Editing a minibinder against the phosphonate metabolism protein PhnN

This site posed an awkward chemical problem: a glycine-rich loop offered mostly backbone, while the surface around it mixed flexible, charged arginines with nonpolar side chains. A binder had to accommodate both without burying polar groups unpaired. The target was PhnN, the PRPP-forming 1,5-bisphosphokinase of an unclassified Tropicimonas, and the binder had 93 residues.

Target sequence: MAGRVFAVVGPSGAGKDTLMAEAARLRPDLHIVRRAITRRVAGGTESFDAVTEEEFLSRKTAGQFVFDWQAHGRRYGIPRSIDRALSEGRDVLFNGSRAIVAHAWEEYPGLTVILVTASVPTLARRLAERGRETPVEVAQRLARAVYEIPCGPPIRVVENDGTLASATRAFLGALQPLRI

Starting binder: SRREEQKEALEDAYQKLVPELIEFYFSEDDGEPSDKQKKAIDDLIDVVKDIVDESSDVYDLAMDFIERYEAGEEFNIEQLLSVYEAVIDELEQ

Predicted starting complex, target first:
Amino acid sequence: MAGRVFAVVGPSGAGKDTLMAEAARLRPDLHIVRRAITRRVAGGTESFDAVTEEEFLSRKTAGQFVFDWQAHGRRYGIPRSIDRALSEGRDVLFNGSRAIVAHAWEEYPGLTVILVTASVPTLARRLAERGRETPVEVAQRLARAVYEIPCGPPIRVVENDGTLASATRAFLGALQPLRI
Amino acid sequence: SRREEQKEALEDAYQKLVPELIEFYFSEDDGEPSDKQKKAIDDLIDVVKDIVDESSDVYDLAMDFIERYEAGEEFNIEQLLSVYEAVIDELEQ
Repeated sequence: MAGRVFAVVGPSGAGKDTLMAEAARLRPDLHIVRRAITRRVAGGTESFDAVTEEEFLSRKTAGQFVFDWQAHGRRYGIPRSIDRALSEGRDVLFNGSRAIVAHAWEEYPGLTVILVTASVPTLARRLAERGRETPVEVAQRLARAVYEIPCGPPIRVVENDGTLASATRAFLGALQPLRI
Repeated sequence: SRREEQKEALEDAYQKLVPELIEFYFSEDDGEPSDKQKKAIDDLIDVVKDIVDESSDVYDLAMDFIERYEAGEEFNIEQLLSVYEAVIDELEQ
């Protein structure tokens, strides 16, 4: 039976990489995708293939990416090696973005999106705690923006607003098949 | 006192950081902090480094975040908040 594809998305700073790393540690059967990124290595960071612009374009021309995108002055590529992992029956997790959800769904119609986020009330309380603003003032600032995911594949929400252990359990639970 | 000065400096850096964290949280996927956001984060980190040393109970927590951030790992608001909360709590002992 072929593996399943999961795109992990969410606001910057929501802790996606940490939860993916914990999932990899607790579920070594998962295939965590190493993205190709035109980002210079500045030390330790998410497990990715740091490539130059020239190398990236060469790999793209050679057809080595299932899809790619640009953001923040950088190029991001998802390698075709995920197809091998799927054929071996492994579930695949990749760090994605809102911009590529529709394209990824075209390539993998069984795609599930894992949205890692925090609840606004919890984030507002923590940002206001021991600060000089009230939770209400912070919540009002937070309410001005909505994180939107394009219509398409199923979305499973993981709220990362408690302990790492509880968020990890929720994340692993979101990877489980639905029961009948 | 020195502890009160350290607490005030930490709280002042945090107050300047909060609006930058909000803006960063709603920046798009795969975002890195802007130069303005990085300055606010770096200012808080500098204050934390001035307060926390190897004898502090919160040293490992604080340095784990700082080292990951300075190494270019994805910025984690939850870790930052935990560091701030722990350091403030230590100063209030």

All structures and outcomes here were computer predictions, with a model's score for the interface standing in for any measurement of binding. Each design was made from, and compared with, the best one so far, called the reference.

1. F26->Q, in the binder's first helix, was predicted to strengthen binding and became the reference. Phenylalanine had rested against target L142 and A145. Glutamine kept the A145 contact and hydrogen-bonded to the backbone of target R141, while binder Y25 picked up L142. An amide may have suited this spot because it could both pack and satisfy a backbone polar group.

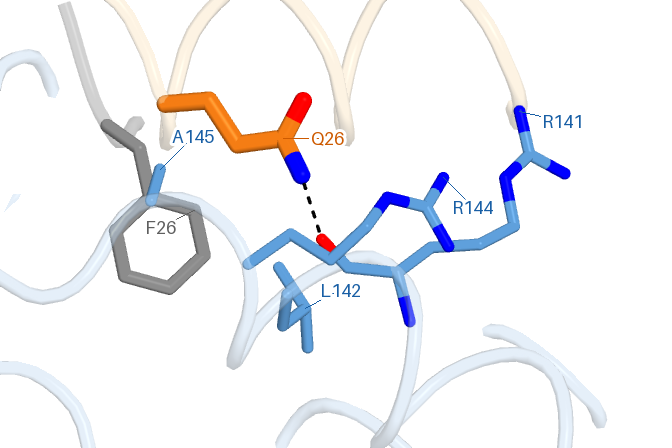
F26->Q beside target R141, L142 and A145, with the old side chain gray, the new one orange and target residues blue. Here and below, any dashes link polar atoms that lie close in one sampled model; some don't hold up in repeat predictions, and the text doesn't count them.

2. With E78->W in the fourth helix, predicted affinity was far higher, and the edit was carried forward. Glutamate had formed a salt bridge with target R126 and touched D161, a like charge. Tryptophan lay against target A118, T122, L123, R126 and N160 through G162, and hydrogen-bonded to the A14 backbone. Filling that pocket with a broad ring carrying its own donor apparently outweighed the lost salt bridge.

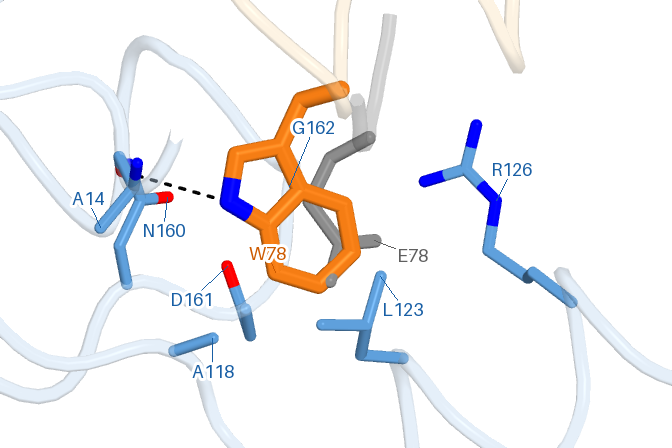
E78->W among target A14, A118, L123, R126 and N160 through G162.

3. E73->F, in the loop before the fourth helix, ranked about level with the reference and was not kept. Hydrogen bonds to the backbone of target G44 and T45 gave way to packing against S47, seemingly an even trade.

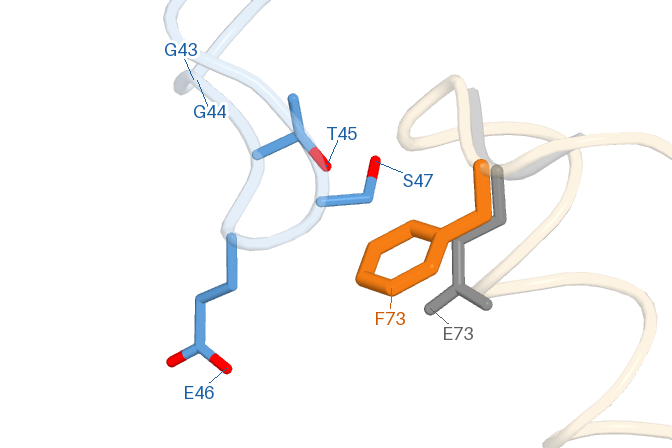
E73->F near target G44, T45 and S47.

4. I88->E, late in the fourth helix, left predicted affinity essentially unchanged, so the reference stood. Glutamate touched target R130 as isoleucine had, and added a salt bridge to it. Binder E92 lost its own bridge to that arginine, however, so the pairing may simply have changed hands.

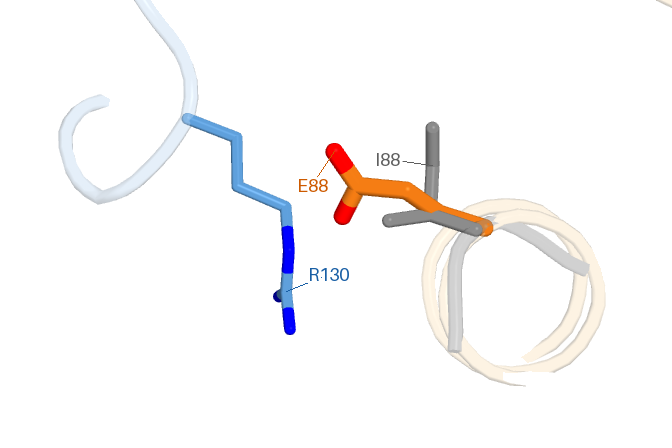
I88->E next to target R130.

5. Together, E73->H and I77->T were inferior by the score, and both were dropped. Histidine hydrogen-bonded to target T45 but lost G44. Threonine, early in the fourth helix, kept the backbone hydrogen bond to target G13 without isoleucine's packing there, and binder W78 lost its bond to target A14. A smaller, more polar residue at 77 could have loosened this region, but neither edit was tested alone.

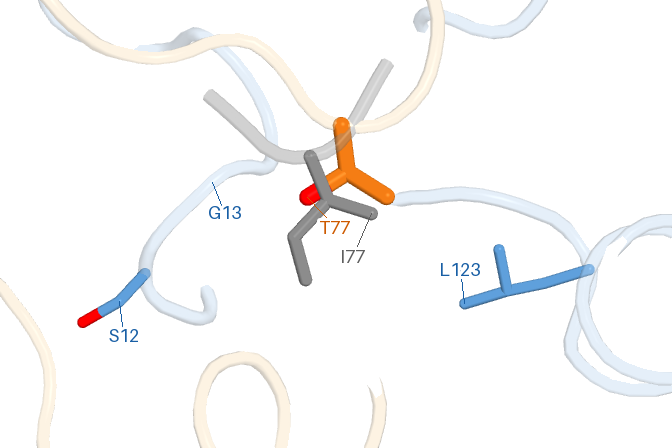
I77->T with target S12, G13 and L123.

6. The pair N76->D and S82->D ranked better and gave the next reference. In the loop, binder residue 76 kept its hydrogen bond to target T18. In the fourth helix, residue 82 turned a hydrogen bond with target R126 into a salt bridge. Extra negative charge plausibly suited this basic site, although the gain could not be assigned to either edit.

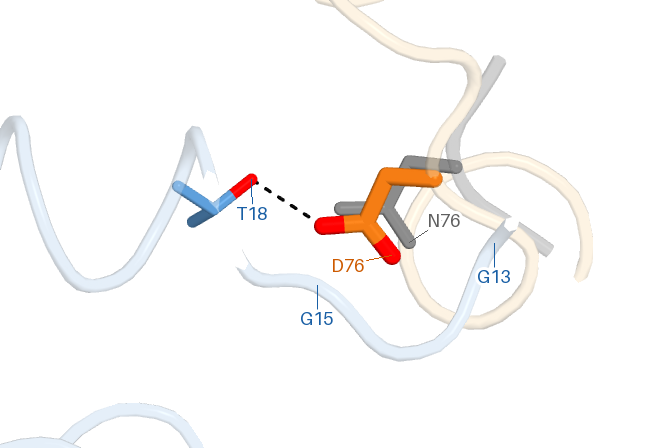
N76->D with target G13, G15 and T18.

7. D29->E, in the loop after the first helix, made no real difference to predicted binding and was set aside. The longer acid still touched target S97 and hydrogen-bonded to Y147 and the R98 backbone, trading a hydrogen bond with S97 for packing against R98. The site seemed to accommodate either length.

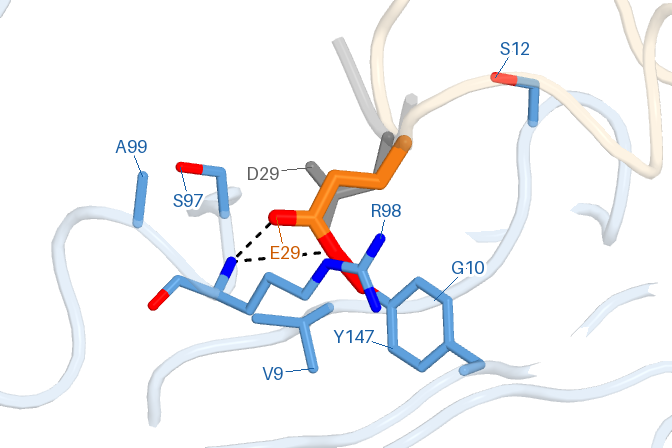
D29->E among target S97, R98 and Y147.

8. Q15->F, in the first helix, was neither superior nor inferior by the score, and glutamine stayed. Its hydrogen bond to the backbone of target R130 was replaced by ring contacts along R130, G131 and R132, which apparently compensated and no more.

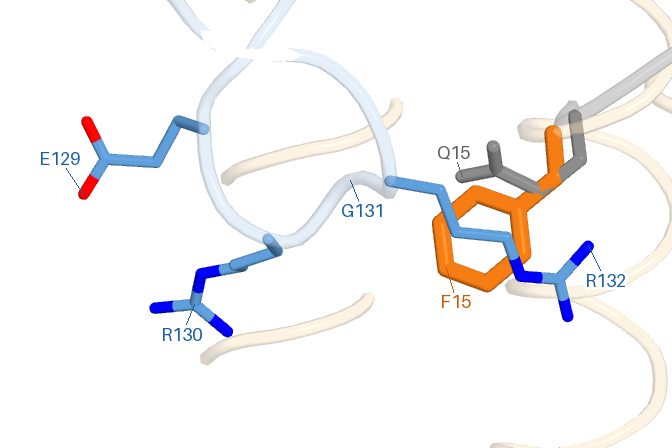
Q15->F alongside target R130, G131 and R132.

9. F75->Y, in the loop before the fourth helix, was predicted to weaken binding greatly and was rejected. Phenylalanine had only grazed target G13, and the tyrosine variant could not be placed reliably on the target. The added hydroxyl might have disturbed the binder's own packing, but the contacts offered no explanation.

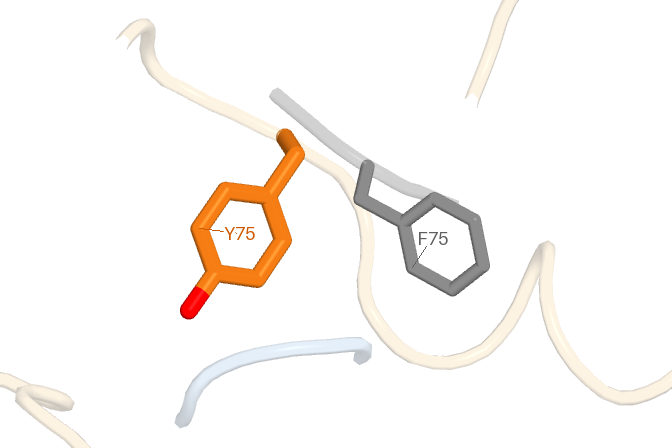
F75->Y, with no target residue near enough to be drawn.

10. Combining I22->W in the first helix with L81->P in the fourth ranked far worse, and neither was kept. Isoleucine had nestled against target V138, R141 and L142, and leucine against R126 and L127. The variant yielded no dependable model of the complex. Tryptophan could have crowded its patch, and proline, lacking a backbone NH, could have disrupted the helix; either might have sufficed.

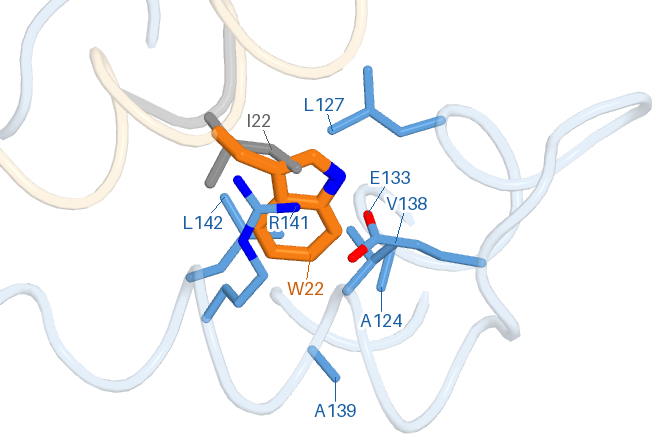
I22->W overlaid on the reference's pose, near target V138, R141 and L142.

11. For F75->W, predicted affinity was about the same, and the reference was retained. Phenylalanine's faint contact with target G13 disappeared, and tryptophan found no consistent partner on the target. Since this larger ring was tolerated, bulk alone could hardly explain the tyrosine result.

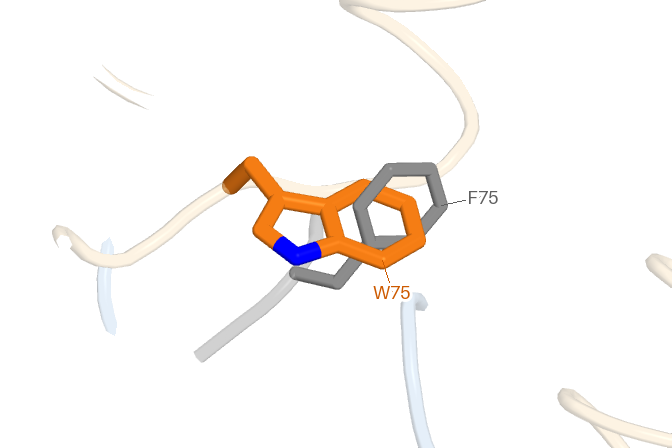
F75->W, with no target residue within drawing range.

12. A71->M, in the third helix, ranked much like the reference and was not adopted. Alanine had hydrogen-bonded to target T45 through its backbone, whereas methionine merely brushed V41 and T45. The longer side chain appeared to find little to grip.

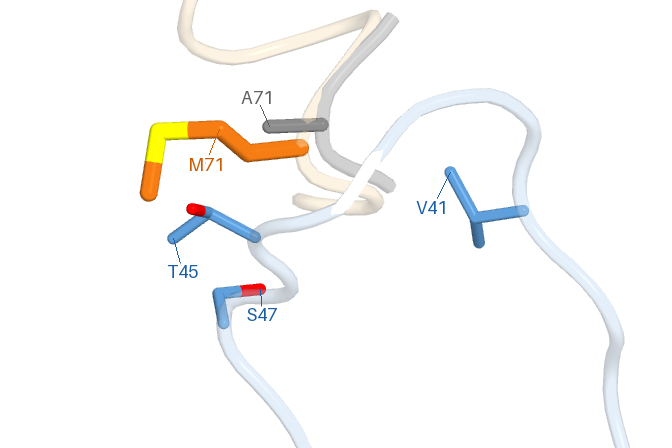
A71->M near target V41, T45 and S47.

13. E74->N, in the loop that followed, was predicted neither to boost nor to diminish binding, so glutamate remained. It had formed a salt bridge with target K16 and a hydrogen bond with N95, but also sat near the negative D17. Asparagine hydrogen-bonded to target D17 and R39 instead. Losing an attraction and a repulsion together may have evened out.

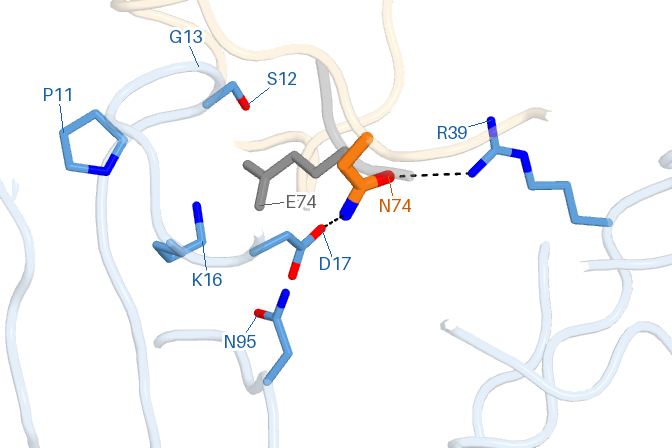
E74->N with target K16, D17, R39 and N95.

14. E11->H, in the first helix, was comparable by the score and went no further. Glutamate had made no lasting contact with the target, and histidine only just reached R130, suggesting a position too peripheral to matter much.

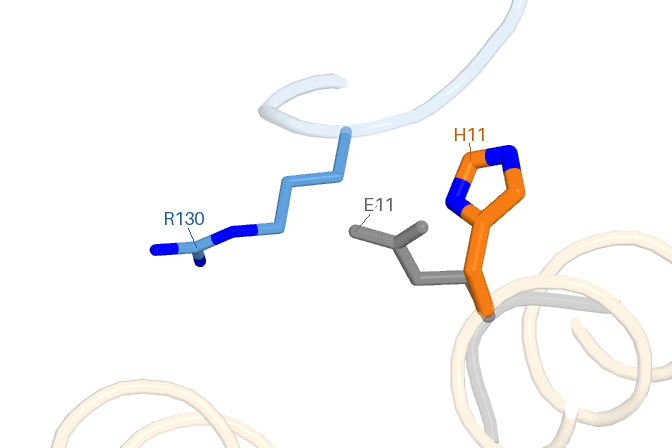
E11->H near target R130.

15. L81->F, in the fourth helix, was predicted to diminish binding sharply and was discarded. Phenylalanine kept leucine's contacts with target R126 and L127 and even added L123, so the contacts alone did not explain the drop. Possibly the rigid ring fitted poorly in a space that suited leucine's smaller, branched shape.

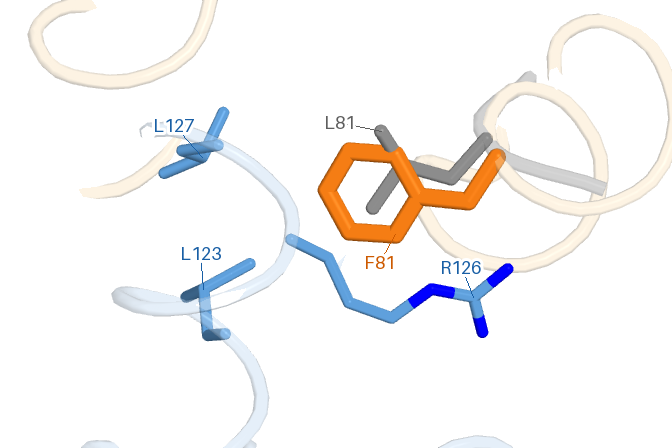
L81->F against target L123, R126 and L127.

16. I88->F left the ranking practically unchanged, and isoleucine stayed. Both side chains leaned on target R130; binder Y84 gained a hydrogen bond to that arginine while binder E92 lost its salt bridge. As with glutamate at 88, contacts around a flexible partner seemed to rearrange without net benefit.

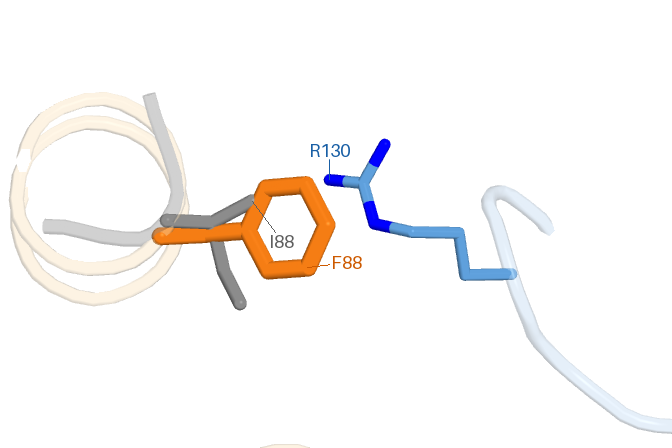
I88->F next to target R130.

17. With Q26->P, predicted affinity was much lower, and the edit was rejected. Proline touched target A145 and V146 but lost glutamine's hydrogen bond to the R141 backbone. The binder also shifted, pulling its I22 off target V138 and its F24 off target S12. Since phenylalanine had also lacked that hydrogen bond, distortion of the first helix probably contributed.

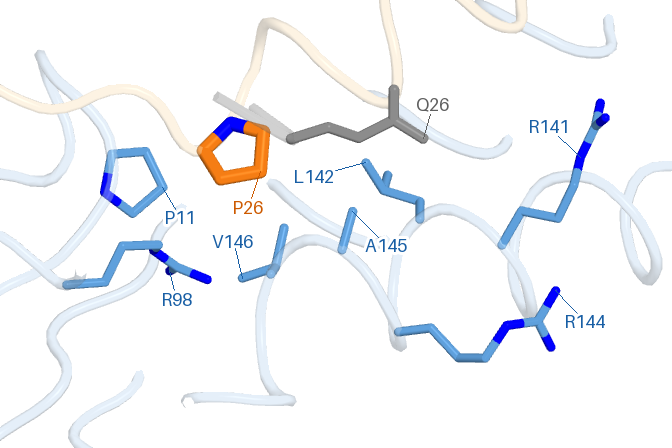
Q26->P near target R141, L142, A145 and V146.

The best design overall was design 6, carrying F26->Q, N76->D, E78->W and S82->D. It ranked far better than the start, and its interface was modelled with confidence.

Final binder: SRREEQKEALEDAYQKLVPELIEFYQSEDDGEPSDKQKKAIDDLIDVVKDIVDESSDVYDLAMDFIERYEAGEEFDIWQLLDVYEAVIDELEQ

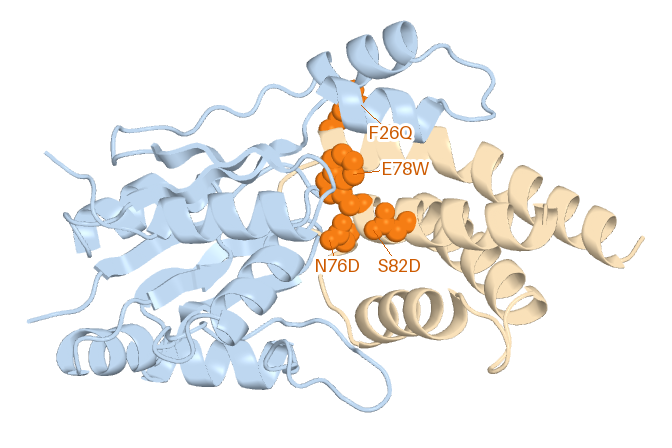
The final complex, with the target pale blue, the binder pale orange and side chains that differ from the start as orange spheres.

For this target, the predictions favored above all a tryptophan at binder position 78, filling the pocket by target L123, R126 and D161 and hydrogen-bonding to the A14 backbone. They preferred glutamine at binder 26, reaching the target's R141 backbone, and leucine at 81, against target R126 and L127. Binder I22, F24, Y25 and I77 supplied further packing on the target's helical patch and glycine-rich loop, although none was edited alone.

Around that core, the predictions favored aspartates at binder 76 and 82 as a pair, facing target T18 and R126, and accepted either acid at 29. The substitutions tried singly at binder 11, 15, 71, 73, 74 and 88 changed little, so an extra contact was no guarantee of higher predicted affinity. The choices to avoid were proline at 26, phenylalanine at 81, tyrosine at 75, and the combinations of I22->W with L81->P and of E73->H with I77->T.